# Side-chain replacements at a nanobody interface

The target is a pyridoxamine 5'-phosphate oxidase family protein from Segeticoccus: MSTFISPQNSAVGTDHRGSLVLPQAACLQRVAAVPVGRVGFRSGGDVLILPVNHLVSGTTVVFRTEWGAKVEALSDGTPVSFEADAFDARSRTGWSVLVKGTAEWVTDDSECQELDRRAGASWLPAGMDPVWIRIRPEEITGRELGPLEPTAAPATPA

The starting binder is a nanobody: EVQLVESGGGLVQAGDSLRLSCTASGRIPEDDGMAWFRQAPGKEREFVSVIWPDADITDYADSVRGRFSISADSAKNTVYLQMNSLKPEDTAVYYCAVLDASGFLKQYNEDYYDHWGQGTQVTVSS

This is the structural model for those sequences.
Amino acid sequence: MSTFISPQNSAVGTDHRGSLVLPQAACLQRVAAVPVGRVGFRSGGDVLILPVNHLVSGTTVVFRTEWGAKVEALSDGTPVSFEADAFDARSRTGWSVLVKGTAEWVTDDSECQELDRRAGASWLPAGMDPVWIRIRPEEITGRELGPLEPTAAPATPA
Amino acid sequence: EVQLVESGGGLVQAGDSLRLSCTASGRIPEDDGMAWFRQAPGKEREFVSVIWPDADITDYADSVRGRFSISADSAKNTVYLQMNSLKPEDTAVYYCAVLDASGFLKQYNEDYYDHWGQGTQVTVSS
């Protein structure tokens, strides 16, 4: 039986700093466990980052936002990046996940209703017409930063 | 050699339900994906649903989302497809297939699947 079954929490006694890379499915599980991520995309020659309350639906990342010019840029197969993470600054442990893929609108009403139910109350102001955006991953990468090879914190000059 | 055998197909009326099963004759690694595809007469084979049991991840084609549900019993090397609210356009031969773990995110493309069942016919009359 292989010792590499899932997240690198195995009994393998040797840590390979490059082997902190998470399998793609484990990355998506972590993304599902946090409520906020960030969508990066190009708009008019700029690179923009939009914080979002996301969900994981199947193998896709979805989020609800208000209609507007920035949302129009996230449609019809637009290349995007999505990032989520969890860090504890004190222990310098955590993980980060980068999803590269394409964005599209979710247009099926019954799917939108189900996503609304999962999302619960919106962080968006009432009275706006929200849209659901789906990110279809083409590549998912992730890293764990942890105590496998502890690094002393920078010494205070005292 | 792994062989996949589908069962549970048949003739039903629109609105009915069916449950398909697919059992592998040999061991399937738990981190492999198991999927259903279907092929209607005169059409290309299309993705229906996938499950990654180790990661507890499922996904569905848009045309079946909310109506179909995939599940697996890894101890029995079996994947199930529960098909509810069947429509005439669901009429097809349904195929079970297995995808290696390195194929994650490629599950929608039939070309990446190495092991296929012989298929089971589902016919939905109006």

The target site includes helical residues Gln24, Ala25, Leu28 and Gln29, loop residues Gly58 and Thr59, and a strand from Pro137 to Ile140. The nanobody meets it with its CDR2 and CDR3 loops. Numbering is sequential along each chain.

None of these binders has been made or assayed; all structures and outcomes are computed. Each design is compared with the parent sequence, the best so far, and its replacements carry forward only if it ranks better.

## CDR3 against the target's helix and loop

Design 1. How does p.Gln107Arg fare?

Prediction: It ranks better and becomes the parent sequence. Arginine keeps glutamine's hydrogen bond to target Thr59 and also lies against that residue, plausibly thanks to its longer side chain. The binder shifts too, gaining contacts such as Trp52 with target Ala25 and losing others, so the benefit may not be purely local.

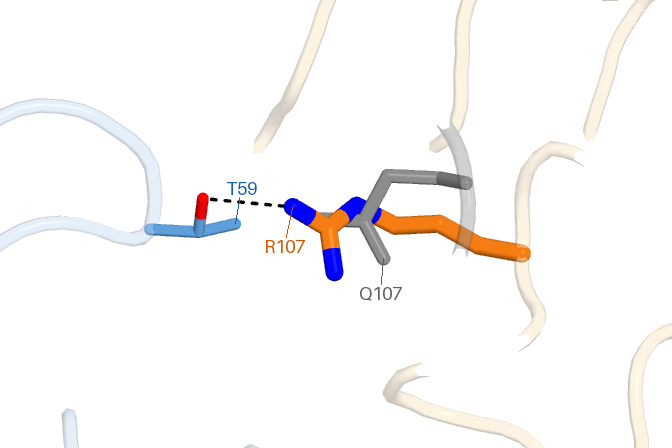
The p.Gln107Arg replacement, with the old side chain gray, the new one orange and target Thr59 blue. Here and below, any dashes link polar atoms that lie close in one sampled model; the text goes by what most predictions agree on, which may be fewer bonds.

Design 2. What does p.Phe104Gln do?

Prediction: It ranks far worse. Binder Phe104 rests against target Gln24, Ala25, Leu28, Thr59 and Ile140, whereas glutamine yields no reliable placement of the binder. A polar amide probably suits this partly hydrophobic patch poorly.

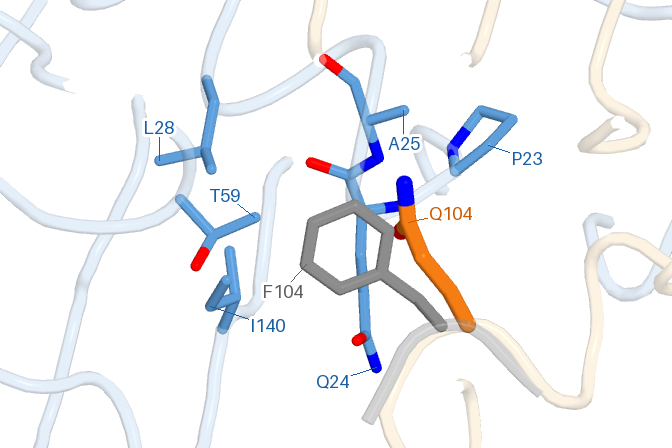
The p.Phe104Gln variant on the parent pose, with target Gln24, Ala25, Leu28, Thr59 and Ile140.

Design 3. What about the smaller p.Phe104Thr?

Prediction: This design comes out far behind. No dependable pose replaces the phenylalanine's packing. Threonine offers less nonpolar surface, and its hydroxyl may be costly to bury.

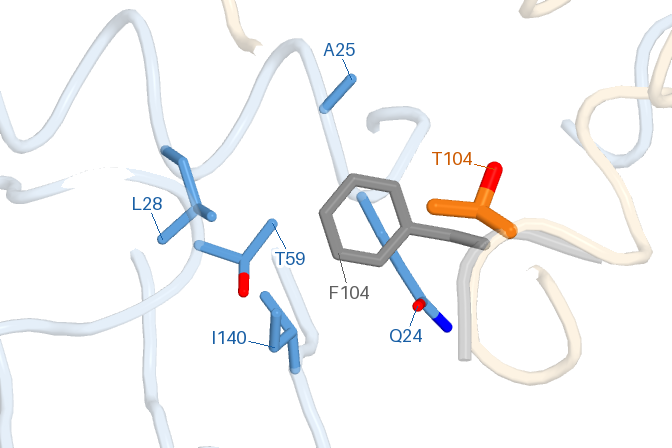
The p.Phe104Thr variant on the parent pose, among target Gln24, Ala25, Leu28, Thr59 and Ile140.

Design 4. Where does p.Gly103Asn rank?

Prediction: It ranks better and is kept. Neither residue touches the target consistently, but the pose moves: binder Asp59 regains a hydrogen bond to target Thr59, and binder Leu105 again reaches target Ile140. Replacing flexible glycine may help indirectly by shaping the loop.

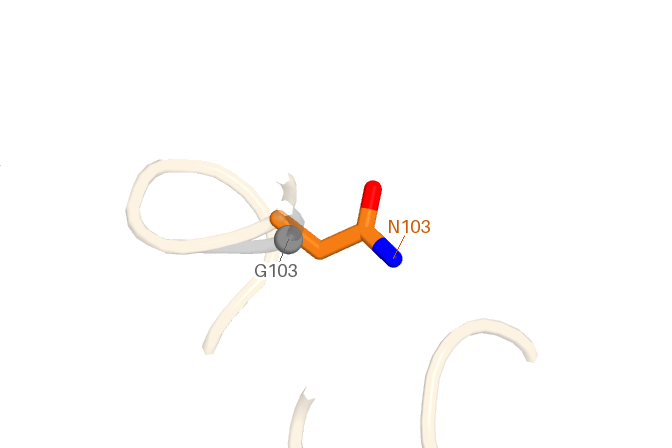
The p.Gly103Asn replacement, with no target residue near enough to draw.

## CDR2 and the rim of the site

Design 5. What follows from p.Asp59Leu?

Prediction: The design ranks far worse. Binder Asp59 touches and hydrogen-bonds to target Thr59; with leucine, the complex cannot be modelled with confidence. A hydrocarbon is probably a poor substitute for a carboxylate beside that hydroxyl.

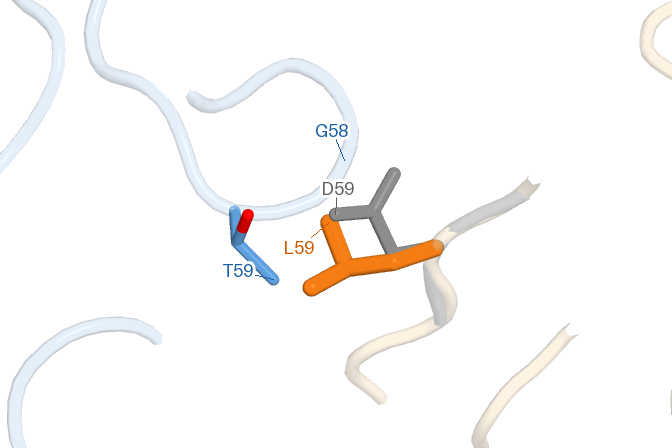
The p.Asp59Leu variant on the parent pose, beside target Gly58 and Thr59.

Design 6. How does p.Ser102Asn in CDR3 compare?

Prediction: It comes out behind. Serine grazes target Gln24, and asparagine grazes target Ala11 as well, in a shifted pose. Such faint contacts do not explain the decline.

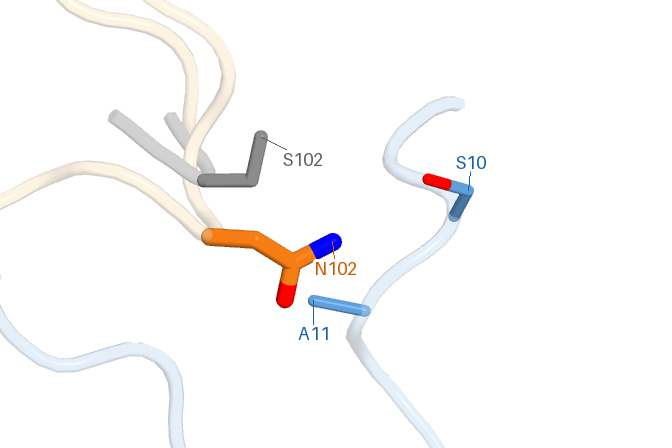
The p.Ser102Asn replacement near target Ser10 and Ala11.

Design 7. What is the effect of p.Asp54Ile in CDR2?

Prediction: It ranks worse. Both residues only brush target Gln29, so the contacts give no clear cause. Isoleucine may leave nonpolar surface exposed to water.

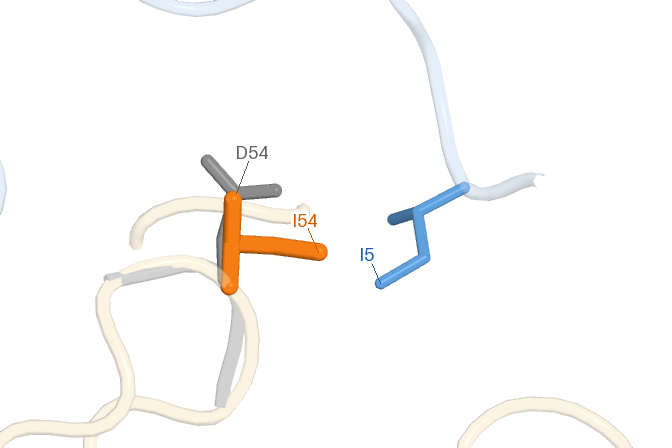
The p.Asp54Ile replacement near target Ile5, with the old binder laid onto the new pose.

## Both loops along the target helix

Design 8. How does p.Phe104Val perform?

Prediction: It ranks about level, so Phe104 stays. Valine still packs against target Gln24, Ala25 and Thr59 and makes a backbone hydrogen bond to Gln24, but gives up Leu28 and Ile140. As the pose shifts, binder Ala101 pairs its backbone with target Gln24 and Ala25, while binder Asp59 loses its hydrogen bond. Valine resembles threonine in shape, suggesting that polarity matters more than size here.

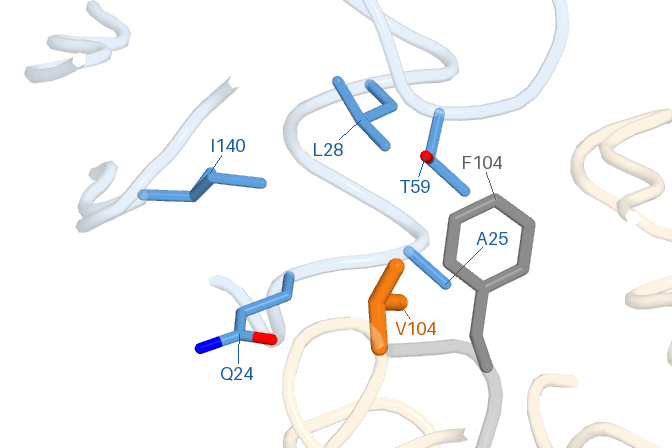
The p.Phe104Val replacement with target Gln24, Ala25, Leu28, Thr59 and Ile140.

Design 9. What happens with p.Ser102His?

Prediction: It falls far behind. The binder moves, yet histidine, like serine, only skims target Gln24. The bulky ring may disturb the loop, though the contacts leave the loss unexplained.

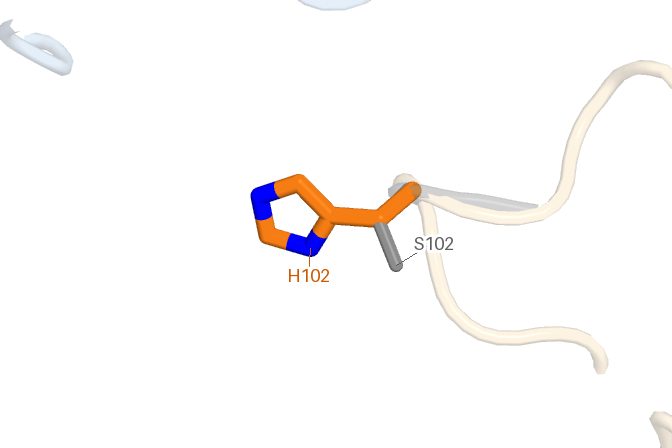
The p.Ser102His replacement, with no target residue within drawing range.

Design 10. Where does p.Ile57Asp in CDR2 land?

Prediction: It ranks far worse. Binder Ile57 leans on target Leu28, and the aspartate variant has no trustworthy pose. Placing a charge against a leucine probably sacrifices both hydration and hydrophobic packing.

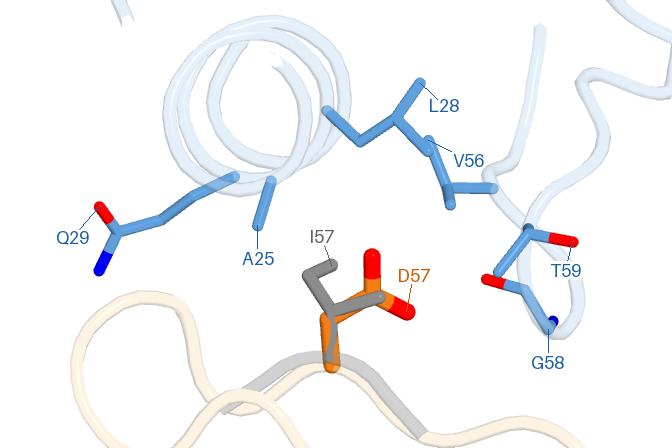
The p.Ile57Asp variant on the parent pose, facing target Ala25, Leu28, Gln29, Val56, Gly58 and Thr59.

Design 11. What comes of exchanging rings with p.Phe104His?

Prediction: This design comes out far behind. Phenylalanine spans the target from Gln24 to Ile140, but histidine leaves the binder's position uncertain. Together with glutamine and threonine, it suggests that this patch disfavors polar side chains, even aromatic ones.

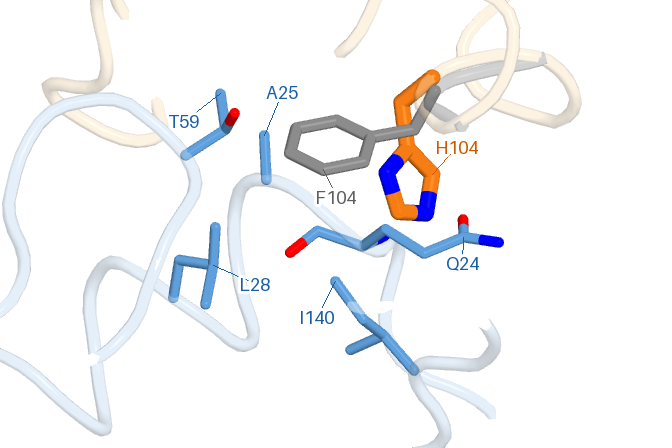
The p.Phe104His variant on the parent pose, against target Gln24, Ala25, Leu28, Thr59 and Ile140.

## CDR2 beside target Thr59

Design 12. How does p.Asp59Thr fare?

Prediction: It ranks far worse. Although a hydroxyl could in principle take over aspartate's hydrogen bond to target Thr59, no convincing complex emerges. Polarity alone appears insufficient.

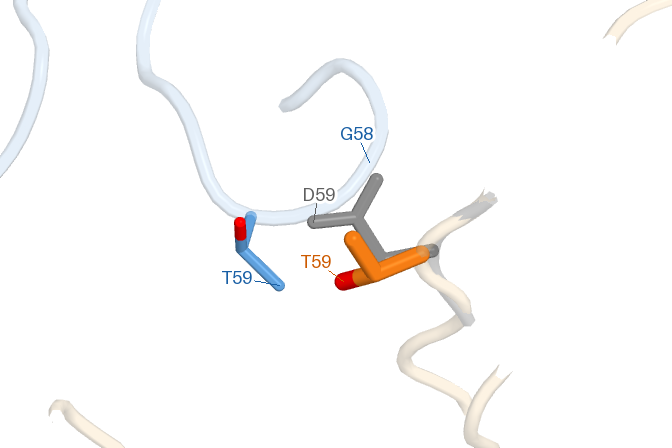
The p.Asp59Thr variant on the parent pose, near target Gly58 and Thr59.

Design 13. And what of p.Asp59Asn?

Prediction: It too comes out far behind. Asparagine has nearly aspartate's shape, yet gives no reliable pose against target Thr59. Leucine, threonine and asparagine all remove the negative charge, which may be what matters. The hydrogen bond alone is an unlikely explanation, since design 8 loses it and stays level.

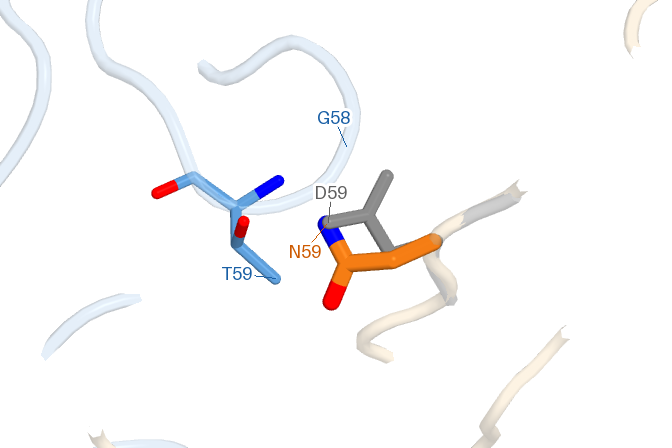
The p.Asp59Asn variant on the parent pose, with target Gly58 and Thr59.

## CDR3 and the flanks of the interface

Design 14. What does the combination p.Leu99Ile/p.Ser102Asn/p.Phe104Leu do?

Prediction: It comes out ahead, and all three replacements enter the parent sequence. Binder position 99 has no lasting target contact before or after. Where serine only grazes target Gln24, Asn102 hydrogen-bonds to its backbone and rests on target Pro23. Binder Leu104 keeps the packing against target Gln24, Ala25, Leu28 and Thr59, loses Ile140, and adds a backbone hydrogen bond to Gln24.

In the shifted pose, binder Ala101 meets target Pro23 and the Gln24 backbone, while losses include binder Asp59's hydrogen bond. Asn102 alone ranks worse, so its effect seems to depend on its neighbors. A smaller nonpolar residue at 104 may let the loop settle against the helix, as with valine, but no single replacement can take the credit.

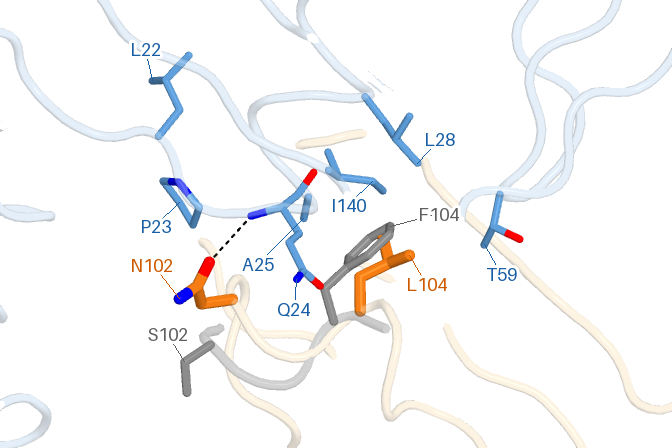
The p.Ser102Asn/p.Phe104Leu replacements with target Leu22 to Ala25, Leu28, Thr59 and Ile140.

Design 15. How does p.Asp111Asn compare?

Prediction: The ranking is essentially unchanged, and binder Asp111 stays. Neither side chain holds a contact with the target, which may be why removing this charge matters little.

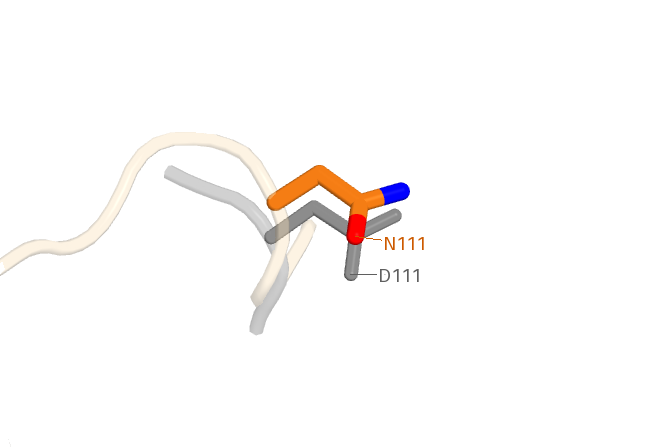
The p.Asp111Asn replacement, with no target residue close enough to show.

Design 16. What results from p.Thr58Leu in CDR2?

Prediction: It comes out about even and is not kept. Either residue only brushes target Gly58 and Thr59. Neighboring binder Ile57 loses its contact with target Ala25 at no evident cost.

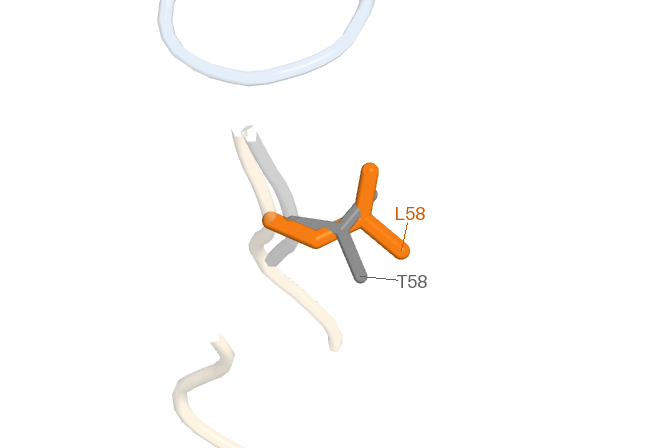
The p.Thr58Leu replacement, with no target residue near enough to appear.

## The whole interface

The best is design 14, which carries p.Leu99Ile/p.Ser102Asn/p.Gly103Asn/p.Phe104Leu/p.Gln107Arg relative to the start. It ranks far better than the starting nanobody, and its interface is predicted with confidence.

Its sequence is: EVQLVESGGGLVQAGDSLRLSCTASGRIPEDDGMAWFRQAPGKEREFVSVIWPDADITDYADSVRGRFSISADSAKNTVYLQMNSLKPEDTAVYYCAVIDANNLLKRYNEDYYDHWGQGTQVTVSS

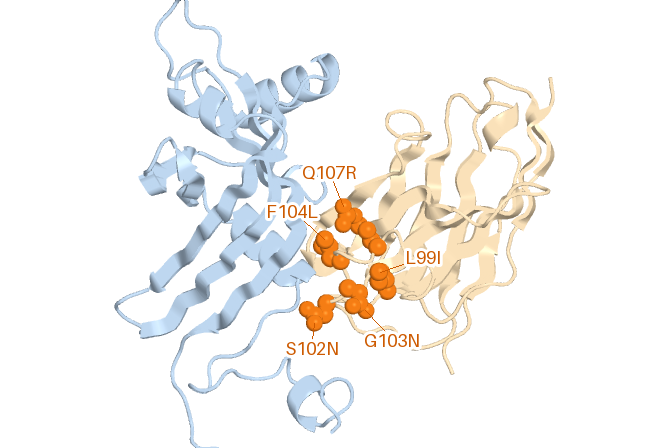
The final complex, with the target pale blue, the binder pale orange and side chains that differ from the start as orange spheres.

The predictions favor nonpolar binder side chains against target Ala25 and Leu28: isoleucine at 57, and leucine, phenylalanine or valine at 104. Beside target Thr59, they favor aspartate at binder position 59 and arginine at 107. Binder Leu105 covers the target strand and Ala101 pairs with the backbone of target Gln24 and Ala25, though neither is varied here. Within CDR3, Asn103 is favored over glycine, while Asn102 comes out ahead only alongside Ile99 and Leu104.

In the binder, the predictions argue against polar residues at 104, aspartate at 57, loss of the carboxylate at 59, histidine at 102 and isoleucine at 54.